The target is an alpha/beta fold hydrolase from Actinomycetes: DQHPMLAGMPAVGRFLDALGLPSVDIIGNSMGGMIGAQFAIAQPDRVRRLVTVGGIGRNILSPAPGEGIKLLQDFTEEPSRERLEAWLQSMVFDPATVTDQMREDRWEQATEPDTLASARLMYSRAAMEFGLAMQDKSEKRPLWADLHRIKAKTLITWGRDDRVSPVDMALLPMRTIPDVEVHVFPNCGHWVMIEQREAWERVVHEFLTRD

The starting binder is a nanobody, numbered sequentially rather than by an antibody scheme: EVQLVESGGGLVQPGGSLRLSCAASGRTSSINYMAWFRQAPGQEREFVAGIRVSTDRTLYADSVRGRFTNSRDNSKNTLYLQMNSLRAEDTAVYYCAATERTPFGGGFIRIVVRYWGQGTLVTVSS

Structure prediction before any mutation:
Amino acid sequence: DQHPMLAGMPAVGRFLDALGLPSVDIIGNSMGGMIGAQFAIAQPDRVRRLVTVGGIGRNILSPAPGEGIKLLQDFTEEPSRERLEAWLQSMVFDPATVTDQMREDRWEQATEPDTLASARLMYSRAAMEFGLAMQDKSEKRPLWADLHRIKAKTLITWGRDDRVSPVDMALLPMRTIPDVEVHVFPNCGHWVMIEQREAWERVVHEFLTRD
Amino acid sequence: EVQLVESGGGLVQPGGSLRLSCAASGRTSSINYMAWFRQAPGQEREFVAGIRVSTDRTLYADSVRGRFTNSRDNSKNTLYLQMNSLRAEDTAVYYCAATERTPFGGGFIRIVVRYWGQGTLVTVSS
């Protein structure tokens, strides 16, 4: 599997074609929510329903980048166990959610040389500053300007206390996606599907199965 | 592809019991959720009972809670619905459904597909 930021929206289409799937529902987590929305805009007949978990939209009230992104940048630029811990804690509401197994798993994954190199290409301060400068000069519309083109019935889910993608980011898609619902989980950070697993599954199940 | 075949429907008197089966075949390893729905004549299809495959945690509609039991035989990829204390209002075609979620892009995206069985008729009549 390719990292969604590296593969982008066209990889979704190629994947569906390879599986012979003309139309599907999509659940997109964080960056995957942005890619899922892009796909739903580009190929609206291929997406019946779209579910996102944070990540879609744009900061309206809060500064960009969010605290969790800054901490990821710190970690990516100079990995250390201290910086990993700071970043992991920024991902969740309840500090106890971060287990020793998570710390070890994330350390191994995040410091693998190819993974770290890719993360630096995406998240370093220089990379993010470059991307913003290129977007300012681009003739292409930003994602947030085209959300009104999404035809898929959409459910946006979000942790109220998300320090990576602050909840105010949901306000823009809430106002612009034509057929949208938003569900915000209290006492919940960025990792909604871990922190509020049962409640999230219940909400998503109902949304995907209602007529 | 996932195929679902329901069986066990039939005619039963009020207060009686039936056990429905839904045999799943094909690419079943990717199924994350299975459920029973029912549709009475002239009504919309409604949820009856669901089970999350990874945990066997079950969910029931209020109208059947305490009377119906949803269970699964992992070795045969078969979902069961034990229906006790049946009432006339339980008369419907019962459908099995399965949801496949396929991770993509390091798990940031999941592609969701739903499959339906053909249905099995349950008639509760004196």
């Amino acid at each position: 599997d390719q990292h969604p930021m590296l593969a982008g929206m066209p990889a979704v289409g190629r994947f569906l074609d390879a599986l012979g799937l003309p139309s599907v529902d999509i659940i997109g987590n964080s960056m995957g929510g942005m890619i899922g929305a892009q796909f739903a805009i580009a190929q609206p007949d291929r997406v019946r329903r779209l579910v996102t978990v944070g990540g879609i939209g744009r900061n309206i009230l809060s500064p960009a980048p969010g605290e969790g992104i800054k901490l990821l940048q710190d970690f990516t630029e100079e990995p250390s166990r201290e910086r990993l811990e700071a970043w992991l804690q920024s991902m969740v509401f309840d500090p106890a959610t971060v287990t020793d197994q998570m710390r070890e798993d994330r350390w191994e994954q995040a410091t693998e040389p190819d993974t770290l190199a890719s993360a630096r290409l995406m998240y370093s301060r220089a990379a993010m500053e470059f991307g913003l400068a290129m977007q300012d000069k681009s003739e292409k519309r930003p994602l947030w300007a085209d959300l009104h083109r999404i035809k898929a019935k959409t459910l946006i889910t979000w942790g109220r206390d998300d320090r990576v993608s602050p909840v105010d980011m949901a306000l823009l898609p809430m106002r612009t996606i034509p057929d949208v619902e938003v569900h915000v989980f209290p006492n919940c950070g960025h990792w909604v599907m871990i922190e509020q697993r049962e409640a999230w599954e219940r909400v998503v199940h109902e949304f995907l199965t209602r007529d | 592809e996932v195929q679902l075949v329901e069986s066990g429907g039939g005619l039963v008197q009020p207060g009686g019991s039936l056990r429905l089966s839904c045999a799943a075949s094909g690419r079943t390893s990717s199924i994350n959720y299975m459920a029973w729905f029912r549709q009475a004549p002239g009504q919309e299809r409604e949820f009856v009972a669901g089970i999350r495959v990874s945990t066997d945690r079950t969910l029931y509609a209020d109208s059947v809670r305490g009377r119906f039991t949803n269970s699964r035989d992992n070795s045969k990829n078969t979902l069961y619905l034990q229906m006790n204390s049946l009432r006339a209002e339980d008369t419907a075609v019962y459908y099995c459904a399965a949801t496949e979620r396929t991770p993509f892009g390091g798990g940031f995206i999941r592609i969701v597909v739903r499959y339906w069985g053909q249905g099995t008729l349950v008639t509760v009549s004196s």

The site combines a target strand, Asp25 to Asn29, with neighbouring helices. The binder's CDR3 loop pairs with that strand through backbone hydrogen bonds at positions 108, 110 and 112, while its side chains meet nonpolar target residues such as Phe15, Leu16, Met31 and Ile35. The binder's Tyr33 and Phe37 rest against a target helix bearing His205 and Thr209. All structures and binding effects here, however plausible, are computed rather than measured.

Each variant mutates the best binder so far, called the template. The first puts phenylalanine in place of Thr102 and leucine in place of Gly105, and is predicted to improve binding. Phe102 keeps the contact with target Phe15 and adds Leu19. Where glycine only grazed the target, Leu105 meets its Gly8 and Ile35. Together they probably bury more nonpolar surface, and both enter the template.

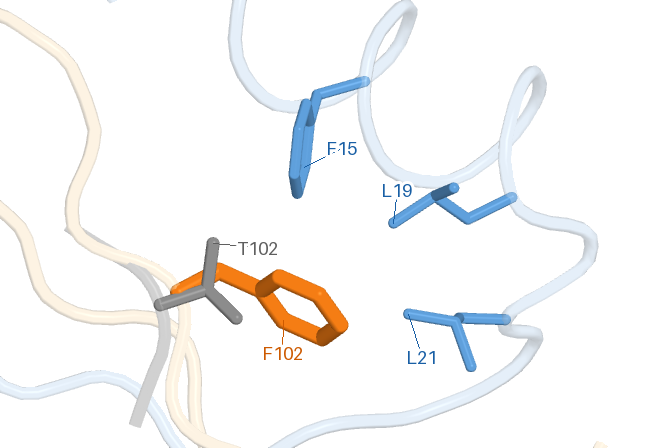
Phenylalanine (orange) in place of Thr102 (gray), with target Phe15, Leu19 and Leu21 in blue. These views use one predicted model apiece and draw its polar contacts as dashes; the discussion ignores those that don't recur across predictions.

With glutamate in place of Tyr33 and phenylalanine in place of Arg114, predicted affinity is much lower. The old side chains hydrogen-bonded to target His205 and the backbone of target Leu208, respectively. The variant cannot be placed reliably on the target, so the cause is unclear. The template stays.

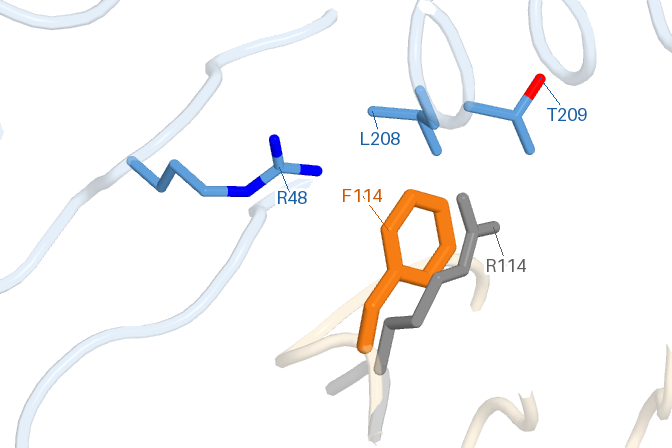
Phenylalanine in place of Arg114, overlaid on the template's pose near target Arg48, Leu208 and Thr209.

Isoleucine in place of Arg101, tyrosine in place of Arg110 and phenylalanine in place of Arg114 are together predicted to improve binding. Tyr110 keeps the backbone bond and adds contact with target Ile27 and Met193. Phe114 lies against target Leu208 and Thr209, giving up a hydrogen bond but removing a positive charge near target Arg48. Position 101 has no stable contact either way, and binder Tyr33 leaves target His205. Better packing and less repulsion may explain the gain. All three mutations are kept.

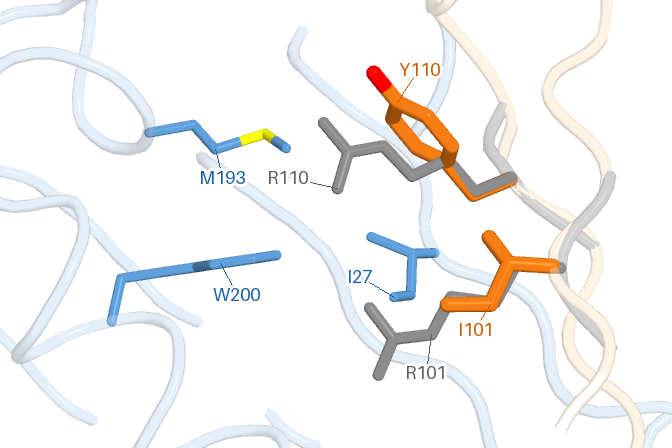
Tyrosine in place of Arg110 and isoleucine in place of Arg101, with target Ile27, Met193 and Trp200.

Glutamate in place of Tyr33, paired with alanine in place of Val113, lowers predicted affinity. Neither residue at 33 engages the target steadily. Valine reached target Leu21 and Val24, whereas alanine only brushes Leu21, which suggests underfilled space.

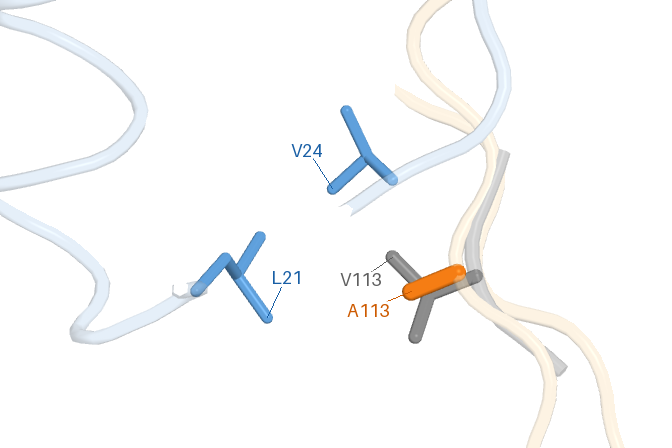
Alanine in place of Val113, beside target Leu21 and Val24.

A variant with methionine in place of Phe108, phenylalanine in place of Tyr110 and lysine in place of Phe114 is predicted to impair binding. Met108 holds target Met31 but loses Gly32, and Lys114 scarcely reaches target Leu208 and Thr209. Phe110 retains tyrosine's contacts, making the other two the likelier causes.

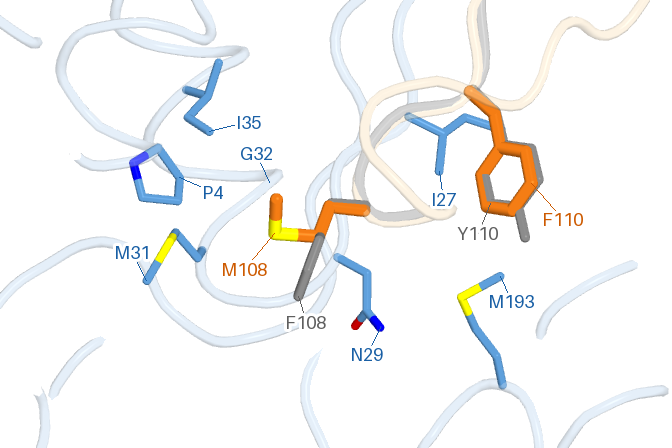
Methionine in place of Phe108 and phenylalanine in place of Tyr110, with target Ile27, Met31, Gly32 and Met193.

Glutamate in place of Tyr33 and leucine in place of Phe104 leave predicted affinity about the same. Glu33 just skims target His205, while Leu104 loses target Ala11 but keeps Val12 and Phe15. A smaller nonpolar side chain seems tolerable at 104, though the template is unchanged.

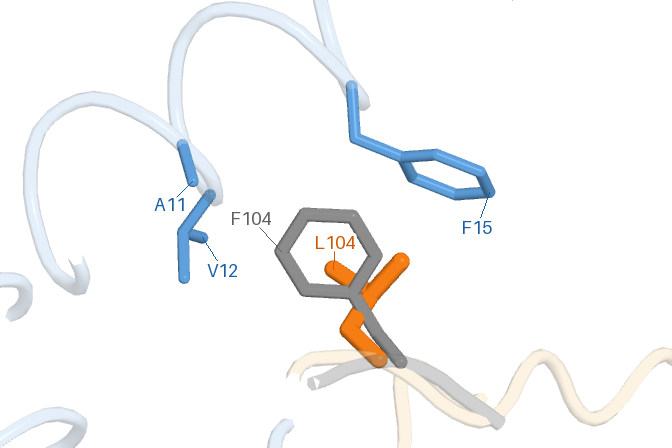
Leucine in place of Phe104, near target Ala11, Val12 and Phe15.

With glutamate in place of Tyr33, isoleucine in place of Thr99 and valine in place of Glu100, predicted affinity is higher. Unlike the template's tyrosine, Glu33 touches and hydrogen-bonds to target His205. The binder's Phe47, Leu59 and Val112 also gain contact with target Thr209, His205 and Leu208, respectively. Positions 99 and 100 make no lasting target contact before or after, but since earlier Glu33 variants brought no gain, they may help by shaping the loop. All three join the template.

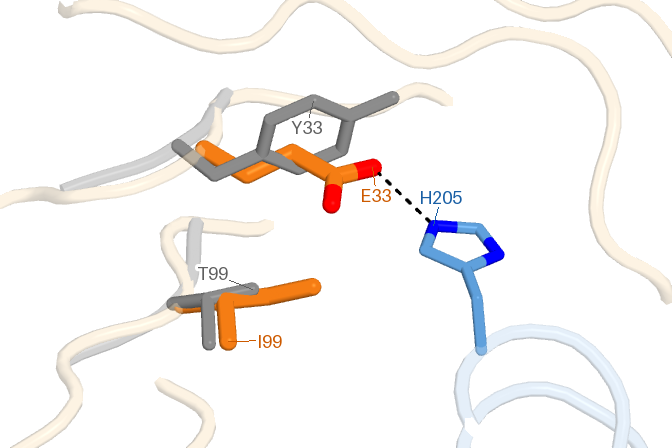
Glutamate in place of Tyr33 and isoleucine in place of Thr99, with target His205.

Asparagine in place of Glu33 and tryptophan in place of Phe104 are predicted to impair binding sharply. Asn33 loses the bond to target His205, and the binder's framework loses contacts along that helix. Trp104 reaches the same residues as phenylalanine, while binder Leu105 slips off target Gly8, perhaps through crowding.

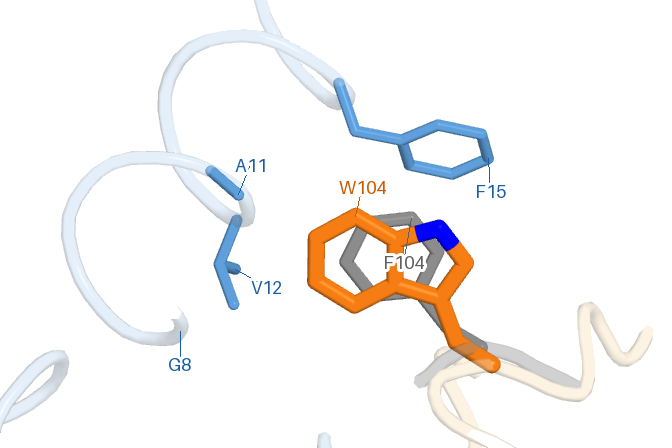
Tryptophan in place of Phe104, near target Gly8, Ala11, Val12 and Phe15.

Combining asparagine in place of Glu33 with valine in place of Phe108 gives far lower predicted affinity. The bond to target His205 disappears again. Val108 keeps its backbone pairing and contact with target Gly32, but falls short of Met31. Either loss could matter.

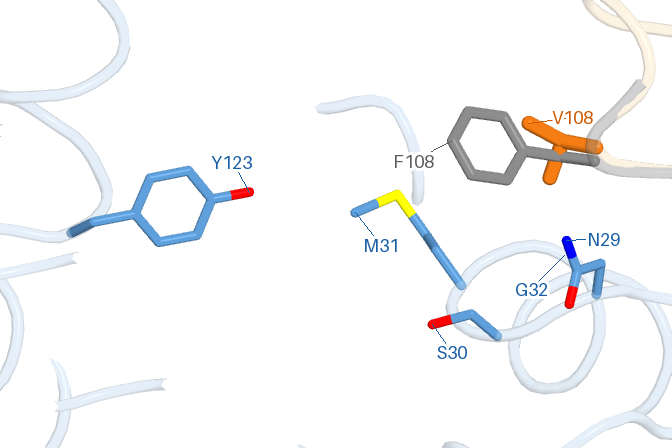
Valine in place of Phe108, beside target Asn29, Met31 and Gly32.

Tyrosine in place of Phe102, serine in place of Phe108 and isoleucine in place of Val112 are predicted to impair binding. Tyr102 preserves phenylalanine's contacts, but Ser108 gives up target Met31 and Gly32, and Ile112 loses target Leu208. The backbone bonds survive, pointing to poorer side-chain fit.

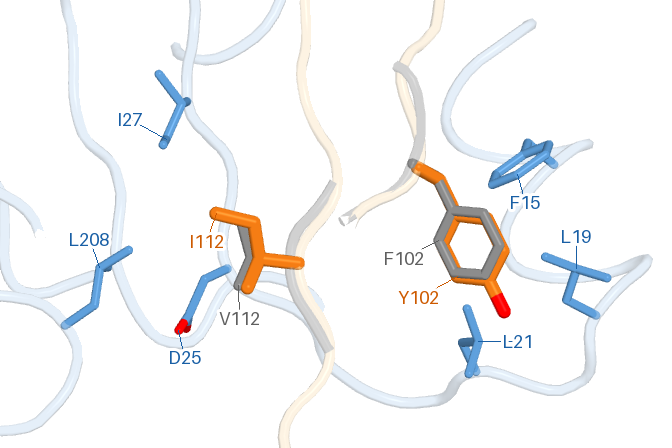
Isoleucine in place of Val112 and tyrosine in place of Phe102, with target Phe15, Leu19, Asp25, Ile27 and Leu208.

For tyrosine in place of Leu105, valine in place of Ile111 and glycine in place of Val113, predicted affinity is lower. Tyr105 adds contact with target Ala11 and hydrogen bonds to the target backbone at Pro4 and Gly8, and Val111 keeps isoleucine's partners. Gly113 nearly loses target Leu21, echoing the alanine variant, although neither variant isolates that position.

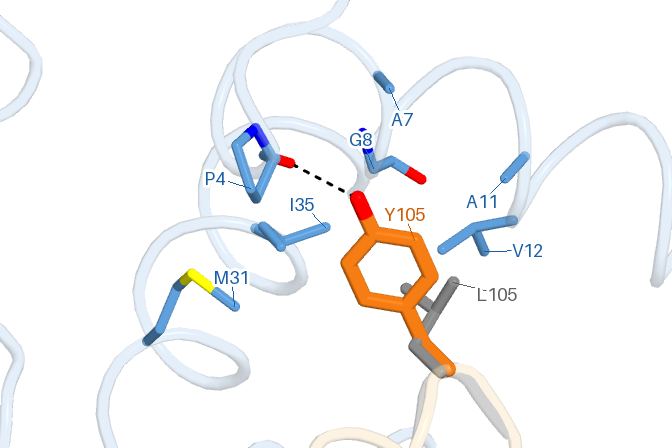
Tyrosine in place of Leu105, among target Pro4, Gly8, Ala11 and Ile35.

Tryptophan in place of Arg57 with lysine in place of Gly107 is predicted to impair binding severely. Local contacts do not explain this, as both positions have little or no hold on the target before or after. Elsewhere, the binder loses contacts with target His205 and Thr209.

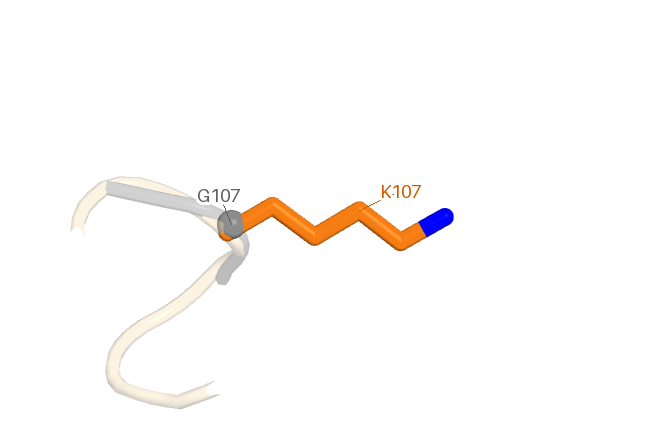
Lysine in place of Gly107, with no target residue close enough to draw.

Glutamate in place of Gly107, tyrosine in place of Ile111 and tyrosine in place of Phe114 make predicted affinity much lower. Glu107 stays peripheral. Tyr111 hydrogen-bonds to the backbone of target Val12, and Tyr114 trades target Leu208 for bonds to Asp25 and Arg48. Meanwhile, binder Phe102 loses target Phe15 and Leu19, possibly displaced by the bulkier residue at 111. New hydrogen bonds need not make up for lost packing.

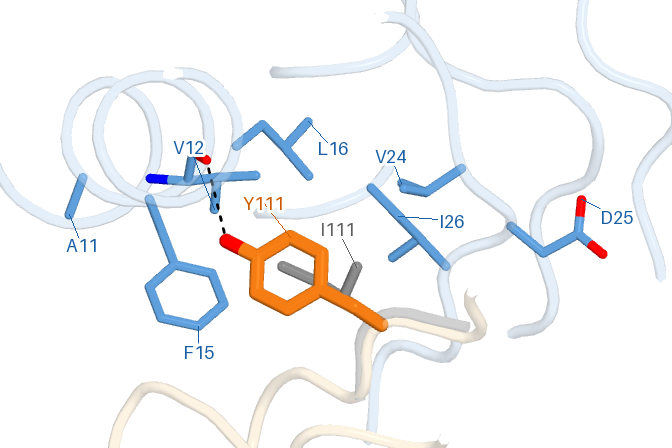
Tyrosine in place of Ile111, among target Val12, Phe15, Leu16 and Val24.

A variant carrying threonine in place of Leu105, lysine in place of Phe108 and histidine in place of Val112 is predicted to impair binding greatly. No dependable bound structure emerges. The old side chains covered target Ile35, Met31 and Ile27, respectively, a greasy surface that probably suits polar or charged replacements poorly.

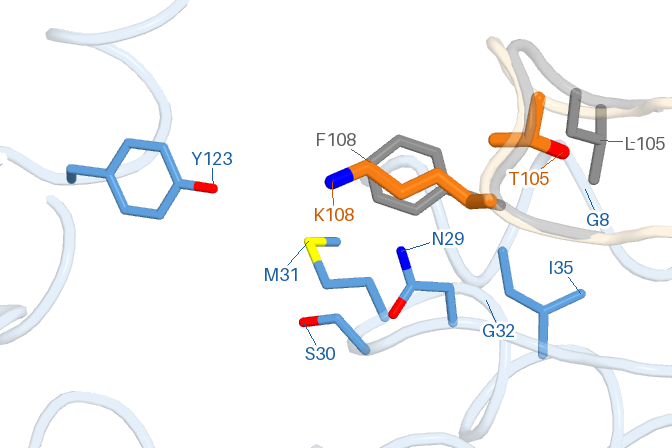
Lysine in place of Phe108 and threonine in place of Leu105, with target Gly8, Met31, Gly32 and Ile35.

With leucine in place of both Phe108 and Ile109, and glutamate in place of Phe114, predicted affinity falls steeply. Leu108 loses target Met31, and neither leucine retains target Gly32. Glu114 forms salt bridges with target Arg48 and Arg49, but leaves Leu208 and approaches the negatively charged Asp25. The new attractions apparently cannot offset these costs.

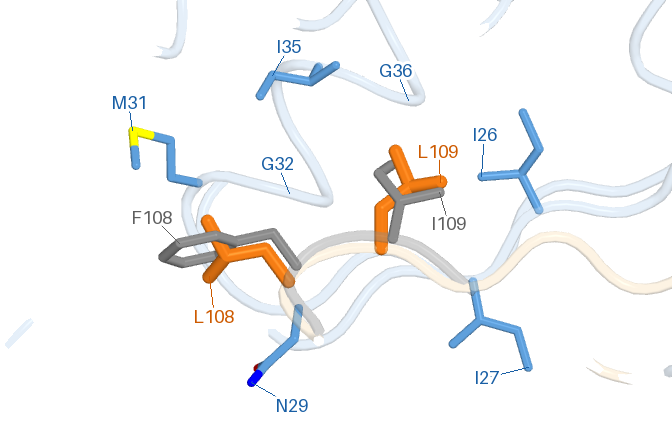
Leucine in place of both Ile109 and Phe108, near target Ile26, Met31, Gly32 and Ile35.

Phenylalanine in place of Arg27, leucine in place of Phe104 and glutamine in place of Ile109 are predicted to impair binding strongly. The variant's position on the target is uncertain. Arg27 only grazed target Leu19, and Leu104 was tolerated earlier, so suspicion falls on polar glutamine where isoleucine nestled against target Ile26, Gly32 and Ile35.

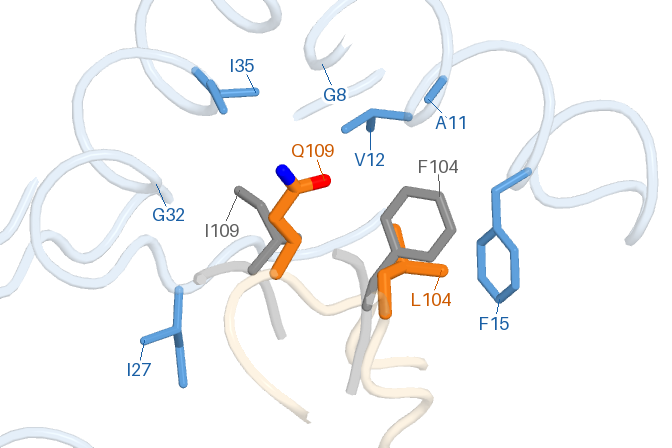
Glutamine in place of Ile109 and leucine in place of Phe104, overlaid on the template's pose near target Val12, Phe15, Gly32 and Ile35.

Histidine in place of Phe108 and tyrosine in place of Phe114 yield far lower predicted affinity. His108 keeps target Met31 but loses Gly32, while Tyr114 retains target Leu208 and adds Thr209. The binder's Glu33 and Phe47 both lose packing against target His205. The smaller, more polar ring at 108 may contribute, but the mutations cannot be separated.

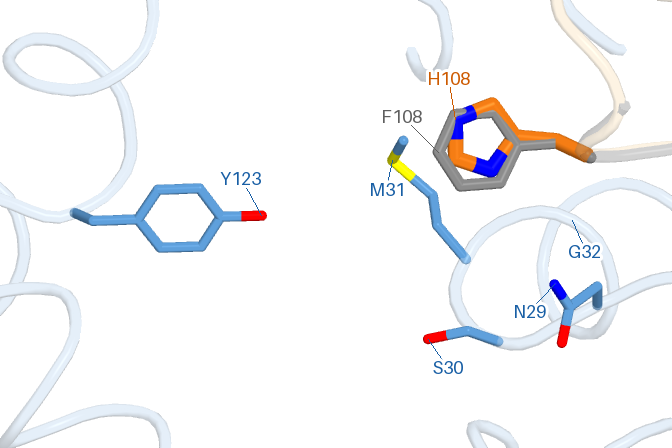
Histidine in place of Phe108, beside target Asn29, Met31 and Gly32.

The best design overall is the template carrying Glu33, Ile99, Val100, Ile101, Phe102, Leu105, Tyr110 and Phe114. Its interface is confidently modelled, and its predicted affinity is far higher than the starting binder's: EVQLVESGGGLVQPGGSLRLSCAASGRTSSINEMAWFRQAPGQEREFVAGIRVSTDRTLYADSVRGRFTNSRDNSKNTLYLQMNSLRAEDTAVYYCAAIVIFPFLGGFIYIVVFYWGQGTLVTVSS

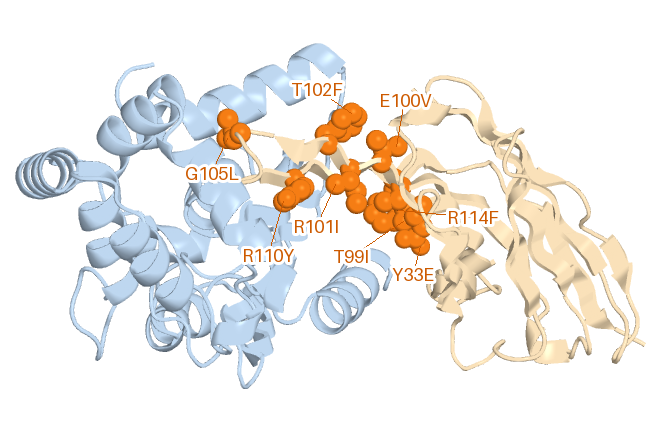
The final complex, with the target pale blue, the binder pale orange and mutated side chains as orange spheres.

The predictions favor a CDR3 that pairs with the target strand at binder positions 108, 110 and 112 and surrounds it with well-fitted nonpolar side chains. The binder's Phe102, Phe104 and Ile111 gather around target Phe15, while its Leu105, Phe108 and Ile109 cover the target helix from Met31 to Ile35. Aromatic rings appear to suit binder positions 110 and 114, and valines 112 and 113. Glutamate at 33, bonded to target His205, is favored in company with the binder's Ile99 and Val100.

Although mutations were always tested in combination, the predictions argue against replacing the binder's Phe108, shrinking Val113, enlarging Ile111, or putting polar groups at 109 and 112 or charges at 107 and 114. They favor preserving close nonpolar contact over trading it for extra hydrogen bonds or salt bridges.